# A nanobody against a Laceyella YolD-like protein

The binder covers a mostly helical surface of a YolD-like family protein from Laceyella, where charged and polar side chains lie among leucines and a tryptophan. It is a 118-residue nanobody that touches the target with all three CDR loops.

Target sequence: MGSFMQERQERLREEVQSRKLMRVAPVGREKSDVEWSLKQLGMDCMWEKSETGAHTVSVYGELARQTGRMVVIYDKHYRVSECHAFHPCHVDEIEWVKRS

Starting nanobody: QVQLVESGGGLVQPGGSLRLSCVASGFTSDDSVINWFRQAPGKEREFVAGVIFLLDTTYYADSVKGRFTVSRDDAKNTVYLQMNSLKPEDTGVYYCKRVDVLPREELWGQGTQVTVSS

Modelled complex:
């Protein structure tokens, strides 16, 4: 009974954190500025794929724990076009990483 | 104008404890990080411990893990560094640093002296 309540509170906390994390990567922000902010928050780029002349997909999270928290998609000028934050999970389980 | 003021330093024997305070004179936002650094004479400033407000996460240098604890009191705009089991090598000036991630801003306090001596 107590462990169910602890897990529930933790999921709600992580959801709030995810929404707040997205605030550092608003549409149009430059990749270098986004990455500086994420670095201050303890997050490193863990995986990245670029298509020549198209967009870049970058996964950010806690490198030491191999957990991802956030995906940012940058346009061909390296500015944010999309941002998706999620519950912490192992980098290998992230949809964008698995499709690659 | 935001200012950071450290306090709580002093002279203490090895094995003793001190609690440092870092008080911010303005709003603390969720996109802030507070880090503690220390500097011994003739050495470079080194990271000690910190708190990421957005993620409610504390983190520590290996040399202080298990001995130091960071906590905060949001009502007082204060971050604390509890230092237990102090050693002579912990001696130095302790600084708090505030980093805001959007917009990008960094601010240092003036420092507080900690001396651990037998």
């Amino acid at each position: 009974m107590g462990s169910f309540m602890q897990e529930r509170q933790e999921r709600l906390r992580e959801e709030v954190q995810s929404r707040k994390l997205m605030r550092v990567a608003p549409v149009g922000r430059e990749k270098s500025d986004v990455e500086w902010s994420l670095k201050q928050l303890g997050m490193d780029c863990m995986w990245e794929k670029s298509e020549t002349g198209a967009h870049t997909v970058s996964v950010y999270g806690e490198l030491a724990r191999q957990t991802g928290r956030m995906v940012v998609i940058y346009d061909k000028h390296y500015r944010v076009s999309e941002c998706h934050a999620f519950h912490p999970c192992h980098v290998d389980e992230i949809e964008w990483v698995k499709r690659s | 104008q935001v200012q950071l003021v450290e306090s709580g330093g002093g002279l203490v024997q090895p094995g003793g404890s001190l609690r440092l305070s870092c008080v911010a004179s303005g709003f603390t936002s969720d996109d802030s990080v507070i880090n503690w650094f220390r500097q011994a004479p003739g050495k470079e400033r080194e990271f000690v411990a910190g708190v990421i407000f957005l993620l409610d996460t504390t983190y520590y240098a290996d040399s202080v893990k298990g001995r130091f604890t960071v906590s905060r009191d949001d009502a007082k705009n204060t971050v604390y560094l509890q230092m237990n089991s102090l050693k002579p090598e912990d001696t130095g000036v302790y600084y708090c640093k505030r980093v805001d991630v959007l917009p990008r801003e960094e601010l240092w306090g003036q420092g507080t002296q900690v001396t651990v001596s037998s």

Numbering runs sequentially along each chain rather than following an antibody scheme. All structures and outcomes here come from computation, not measurement. Each variant is made from the running best and compared with it.

## P103L

Binder P103, in CDR3, has no stable contact with the target. Leucine here is predicted to boost binding, and the variant becomes the running best. L103 makes no stable contact either, but its neighbour L102 gains packing on target V24 and a backbone hydrogen bond to target R29, while binder D30 loses its salt bridge to target K20. Removing proline's constraint may let the loop settle differently.

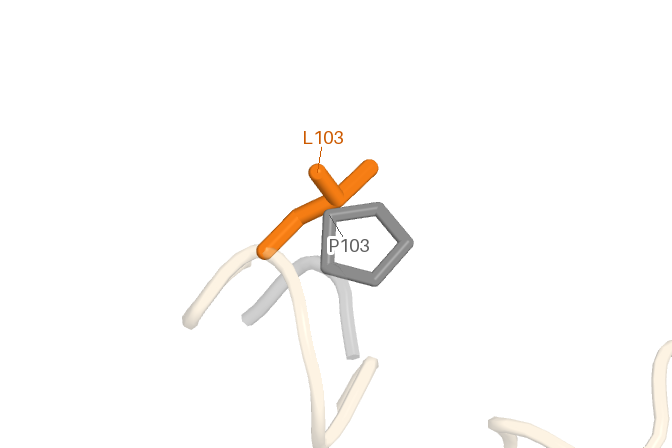
P103L, with no target residue near enough to draw; close-ups show old side chains in gray, new ones in orange and target residues in blue. Only one of the repeated predictions is pictured each time, with dashes for its possible hydrogen bonds; the description keeps to bonds found in a majority of the models.

## R104G

In CDR3, R104 forms a salt bridge with target D33 and packs against target W36. Glycine is expected to reduce affinity. G104 only grazes the tryptophan, and although binder D30 regains its bridge to target K20, that apparently cannot replace the lost side chain.

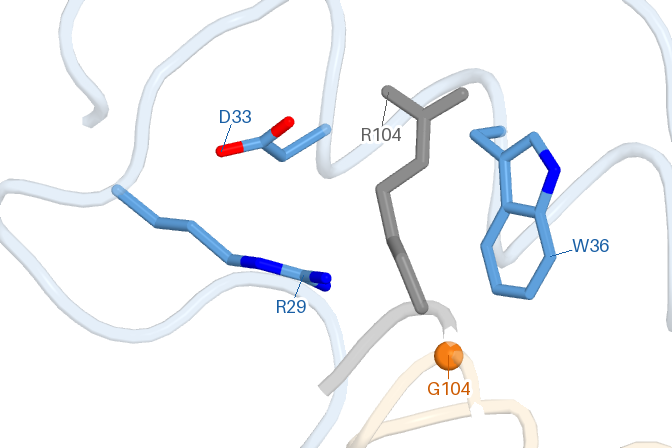
R104G beside target R29, D33 and W36.

## L102R and R104Y

Binder L102 rests on target R23 and V24 and hydrogen-bonds through its backbone to R29; binder R104 holds target D33 and W36. Together, the mutations are predicted to diminish binding sharply. R102 hardly reaches target R23 and R29, while Y104 hydrogen-bonds to R29 and packs on R29, D33 and W36. Placing an arginine near two others may be costly, but neither mutation is isolated.

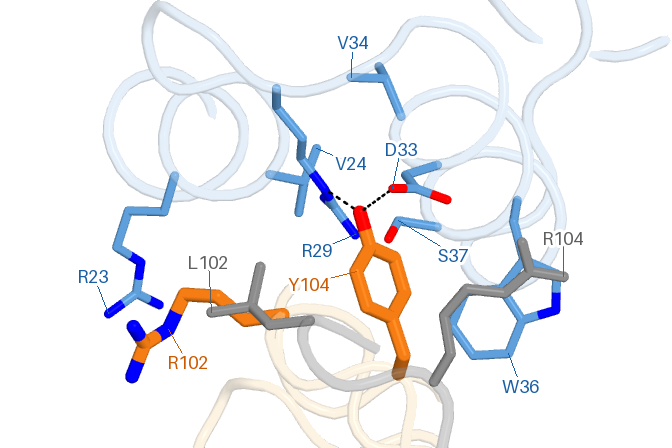
L102R and R104Y among target R23, V24, R29, D33 and W36.

## D31S and D100F

D31, in CDR1, forms a salt bridge with target R23, and D100, in CDR3, brushes target W36. A large drop in affinity is expected for this pair. S31 has no lasting contact, and F100 still only skims the tryptophan. The variant seems to give up a charge pair without gaining aromatic packing.

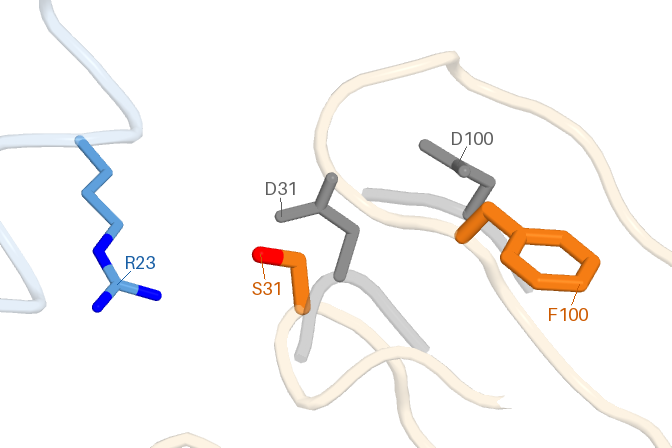
D31S and D100F, with target R23.

## V33L

Binder V33, in CDR1, lightly touches target Q40 and L41. The longer leucine is predicted to diminish binding. It does pack on Q40, so the contacts do not explain the loss.

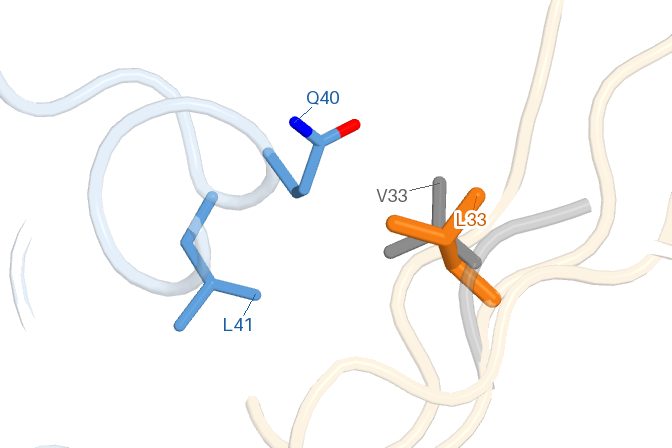
V33L next to target Q40 and L41.

## D31Y

This mutation replaces the CDR1 aspartate that pairs with target R23. Tyrosine is expected to enhance affinity and is carried forward. Y31 hydrogen-bonds to R23 and packs on both R23 and V24. Its ring probably helps by covering nonpolar surface while preserving a polar link. Nearby, binder L54 trades target L41 for R23, and binder L102 leaves target V24.

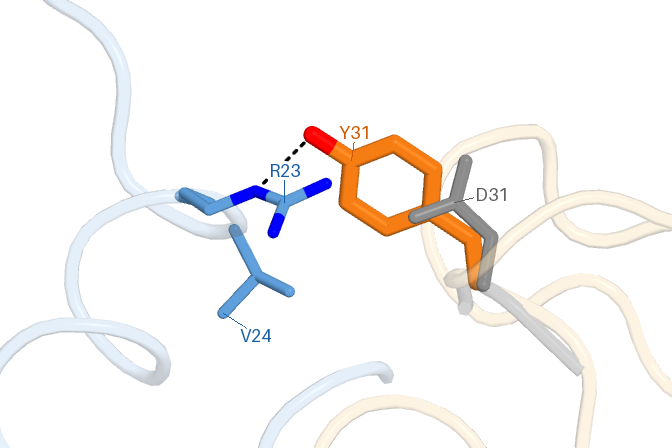
D31Y with target R23 and V24.

## Y31A and L102N

Binder Y31 covers target R23 and V24, and the backbone of binder L102 hydrogen-bonds to target R29. Changing both is predicted to diminish binding greatly. A31 loses steady contact, and N102 makes only glancing contact with target V24 and R29. Either loss could be responsible.

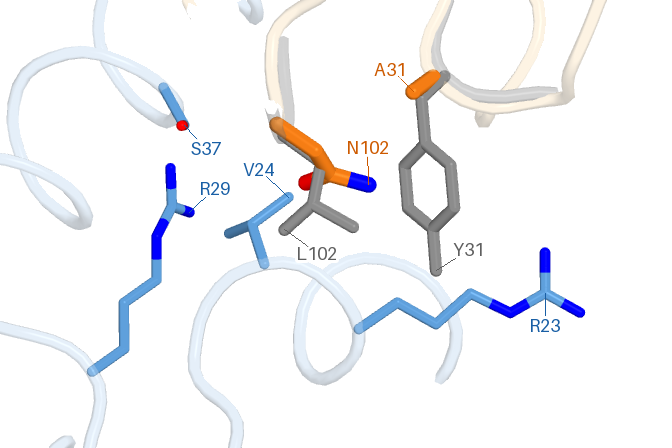
Y31A and L102N near target R23, V24, R29 and S37.

## D56Y and L102G

D56, in CDR2, has no consistent target contact, while L102 supplies the backbone bond to target R29. Affinity is expected to fall steeply with these mutations. Y56 just reaches target Q17, G102 loses contact, and binder D30 and Y31 shift from target R23 to K20. Glycine may loosen CDR3, though its effect cannot be separated from the tyrosine's.

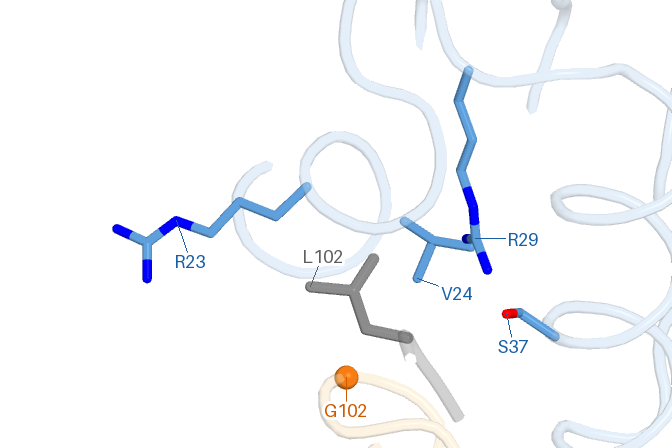
L102G near target R23, V24, R29 and S37.

## L55F

In CDR2, L55 packs on target Q17 and L21 and makes a backbone hydrogen bond to Q17. Phenylalanine is predicted to diminish binding. F55 keeps the packing and reaches target M43, but the hydrogen bond disappears. The ring may displace the backbone.

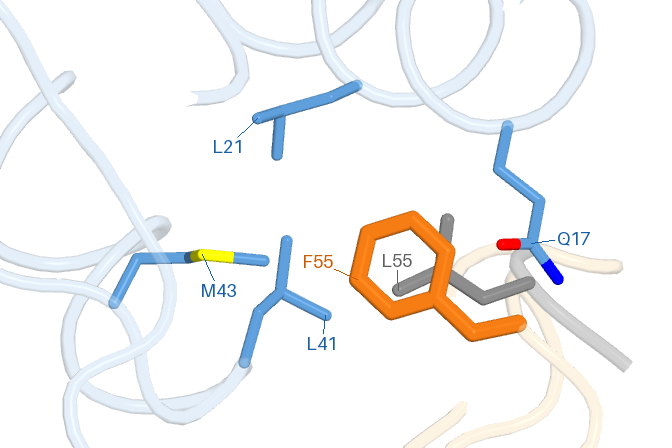
L55F with target Q17, L21, L41 and M43.

## L54D

Binder L54, also in CDR2, lies against target K20 and R23. Aspartate is expected to reduce affinity severely, and no reliable binding pose emerges. Despite their positive charges, these neighbours probably offer the hydrocarbon parts of their side chains here, which suit leucine better than a short acid.

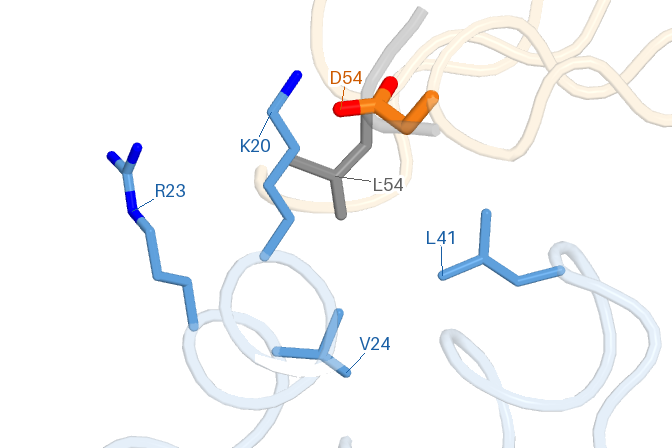
L54D near target K20, R23, V24 and L41.

## V99S and R104L

Both CDR3 residues pack on target W36, and R104 also pairs with target D33. The double mutation is predicted to boost binding, making it the running best. S99 still touches the tryptophan, while L104 gives up the salt bridge and packs on target R29, D33 and W36. Binder D30 and Y31 turn their polar contacts from target R23 to K20. Leucine's fit is a plausible cause, but this variant alone cannot assign credit.

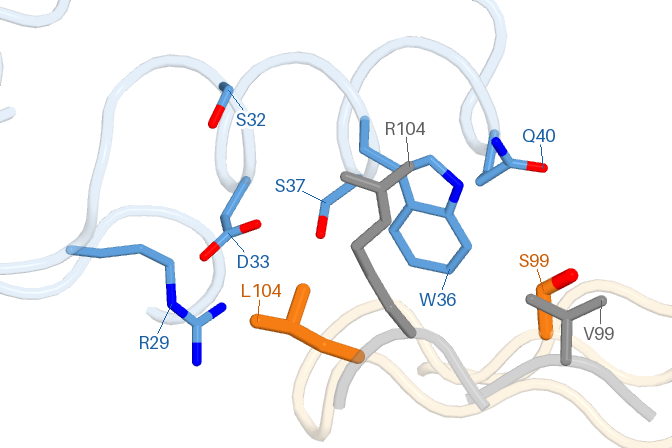
V99S and R104L with target R29, D33, W36, S37 and Q40.

## L54W

Binder L54 now sits against target K20, L21 and L41. With tryptophan, the prediction is greatly diminished binding. W54 touches the same residues, but binder D30 and Y31 lose their polar bonds to target K20, and Y31 leaves target V24. Despite some new contacts elsewhere, the bulky ring seems to push CDR1 out of place.

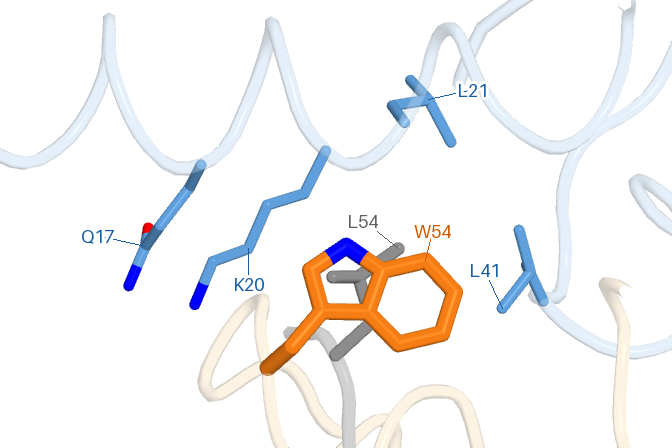
W54 replacing L54 among target Q17, K20, L21 and L41.

## Y31R

Binder Y31 hydrogen-bonds to the backbone of target K20 and packs on K20, R23 and V24. Arginine is expected to reduce affinity drastically. The variant has no dependable pose; repulsion from the target's lysine and arginine is a likely reason.

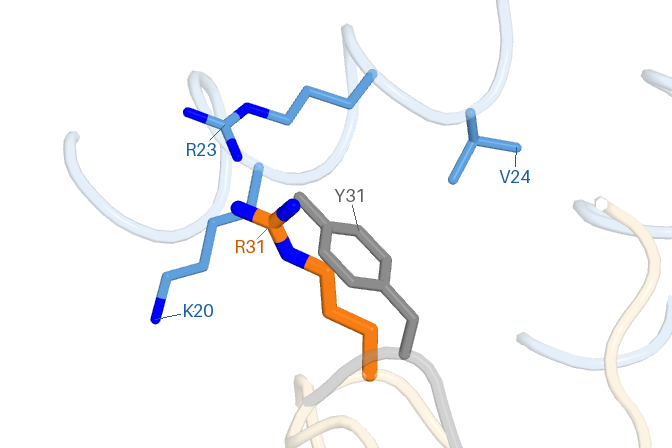
Y31R laid onto the earlier design's pose, with target K20, R23 and V24.

## L104K

Binder L104 nestles against target R29, D33 and W36. A large loss of binding is predicted for lysine. K104 forms a salt bridge with D33 and keeps W36, but no longer packs on R29, and CDR1 loses its contacts with target K20. The charge pair appears to be worth less than leucine's packing.

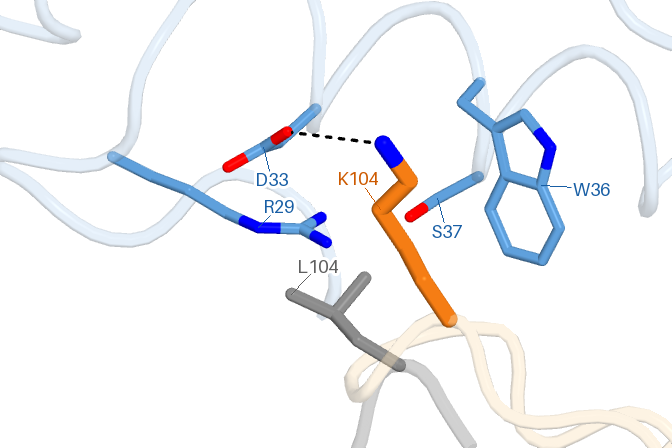
L104K with target R29, D33, W36 and S37.

## V33Y

In the running best, binder V33 packs on target Q40. Tyrosine is predicted to diminish binding substantially, leaving no trustworthy pose. Taken with the leucine variant, this suggests little room for anything larger than valine.

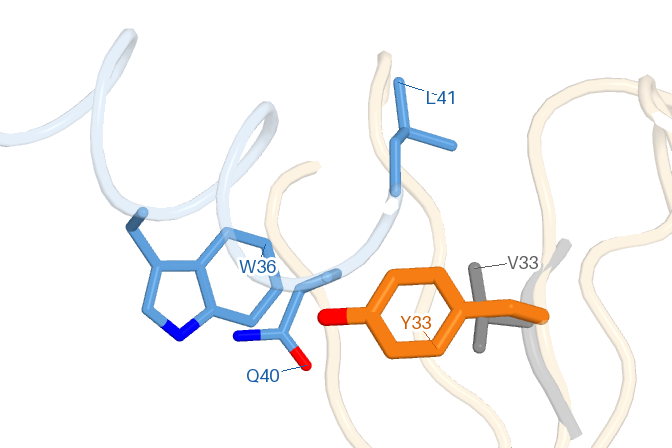
V33Y overlaid on the earlier design's pose, near target W36, Q40 and L41.

## L104N

Asparagine replaces the leucine lying on target R29, D33 and W36. It is expected to reduce affinity by a wide margin. N104 hydrogen-bonds to target R29, D33 and S37 and packs on D33 and W36, while CDR1 again releases target K20. The new bonds may not repay the cost of stripping water from polar groups.

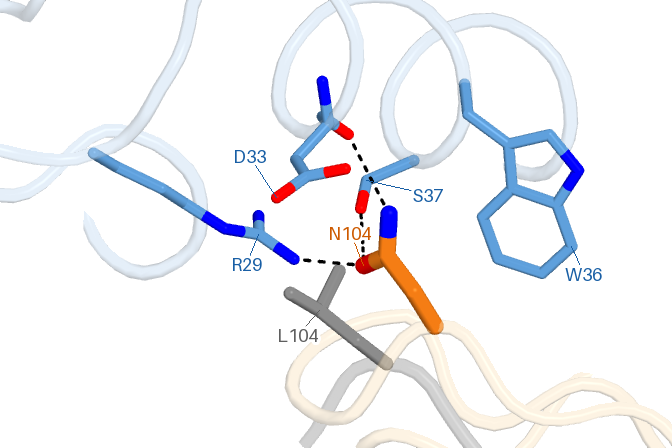
L104N beside target R29, D33, W36 and S37.

## L54I

This mutation moves the branch point of the side chain that touches target K20, L21 and L41. Predicted binding is essentially unchanged, and the running best keeps leucine. I54 packs on the same residues, suggesting that size and hydrophobicity matter more than exact shape.

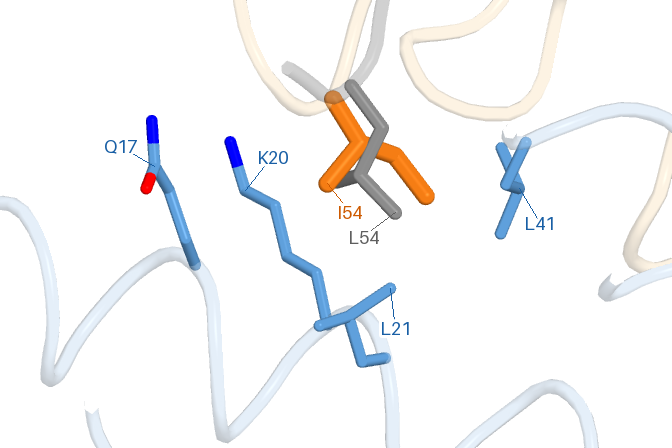
L54I with target Q17, K20, L21 and L41.

## L104R

Arginine returns in place of the leucine on target R29, D33 and W36, with binder S99 retained. The reversion is expected to reduce affinity strongly. As with lysine, the D33 salt bridge forms, but packing on target R29 and the CDR1 contacts with target K20 are lost. This isolates position 104 and points to leucine as the source of the gain from V99S and R104L.

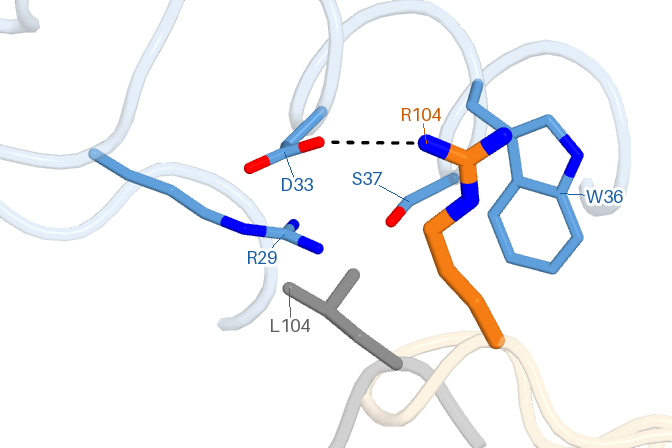
L104R with target R29, D33, W36 and S37.

## The resulting design and what the target favors

The overall best carries D31Y, V99S, P103L and R104L. Its modelled interface is confident, and it is predicted to bind far better than the starting nanobody.

Final nanobody: QVQLVESGGGLVQPGGSLRLSCVASGFTSDYSVINWFRQAPGKEREFVAGVIFLLDTTYYADSVKGRFTVSRDDAKNTVYLQMNSLKPEDTGVYYCKRSDVLLLEELWGQGTQVTVSS

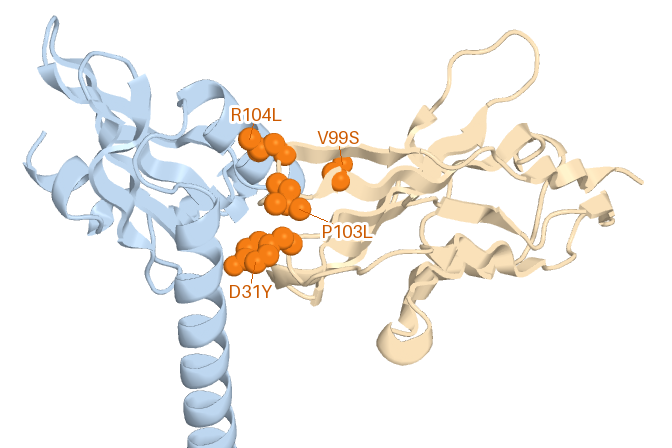
The final complex, with the target in pale blue, the binder in pale orange and side chains that differ from the start as orange spheres.

The predictions favor uncharged side chains that pack well, even beside charged target residues. Binder position 31 suits tyrosine, which covers target K20, R23 and V24, with neighbouring D30 supplying a salt bridge to K20. Position 54 suits leucine or isoleucine against target K20, L21 and L41, and position 104 suits leucine against target R29, D33 and W36.

Around these, the predictions favor valine at binder position 33, leucine over phenylalanine at 55, and leucine over proline at 103. Binder L102 and its backbone bond to target R29 look worth keeping, though every replacement came with another mutation. Binder I52 on target L41 and binder V101 on target S37, Q40 and L41 also contribute contacts but are untested.

The changes to avoid, by these predictions, are arginine at binder position 31, larger residues at 33, aspartate or tryptophan at 54, and glycine, asparagine or a positive charge at 104, even where they add a salt bridge or hydrogen bonds.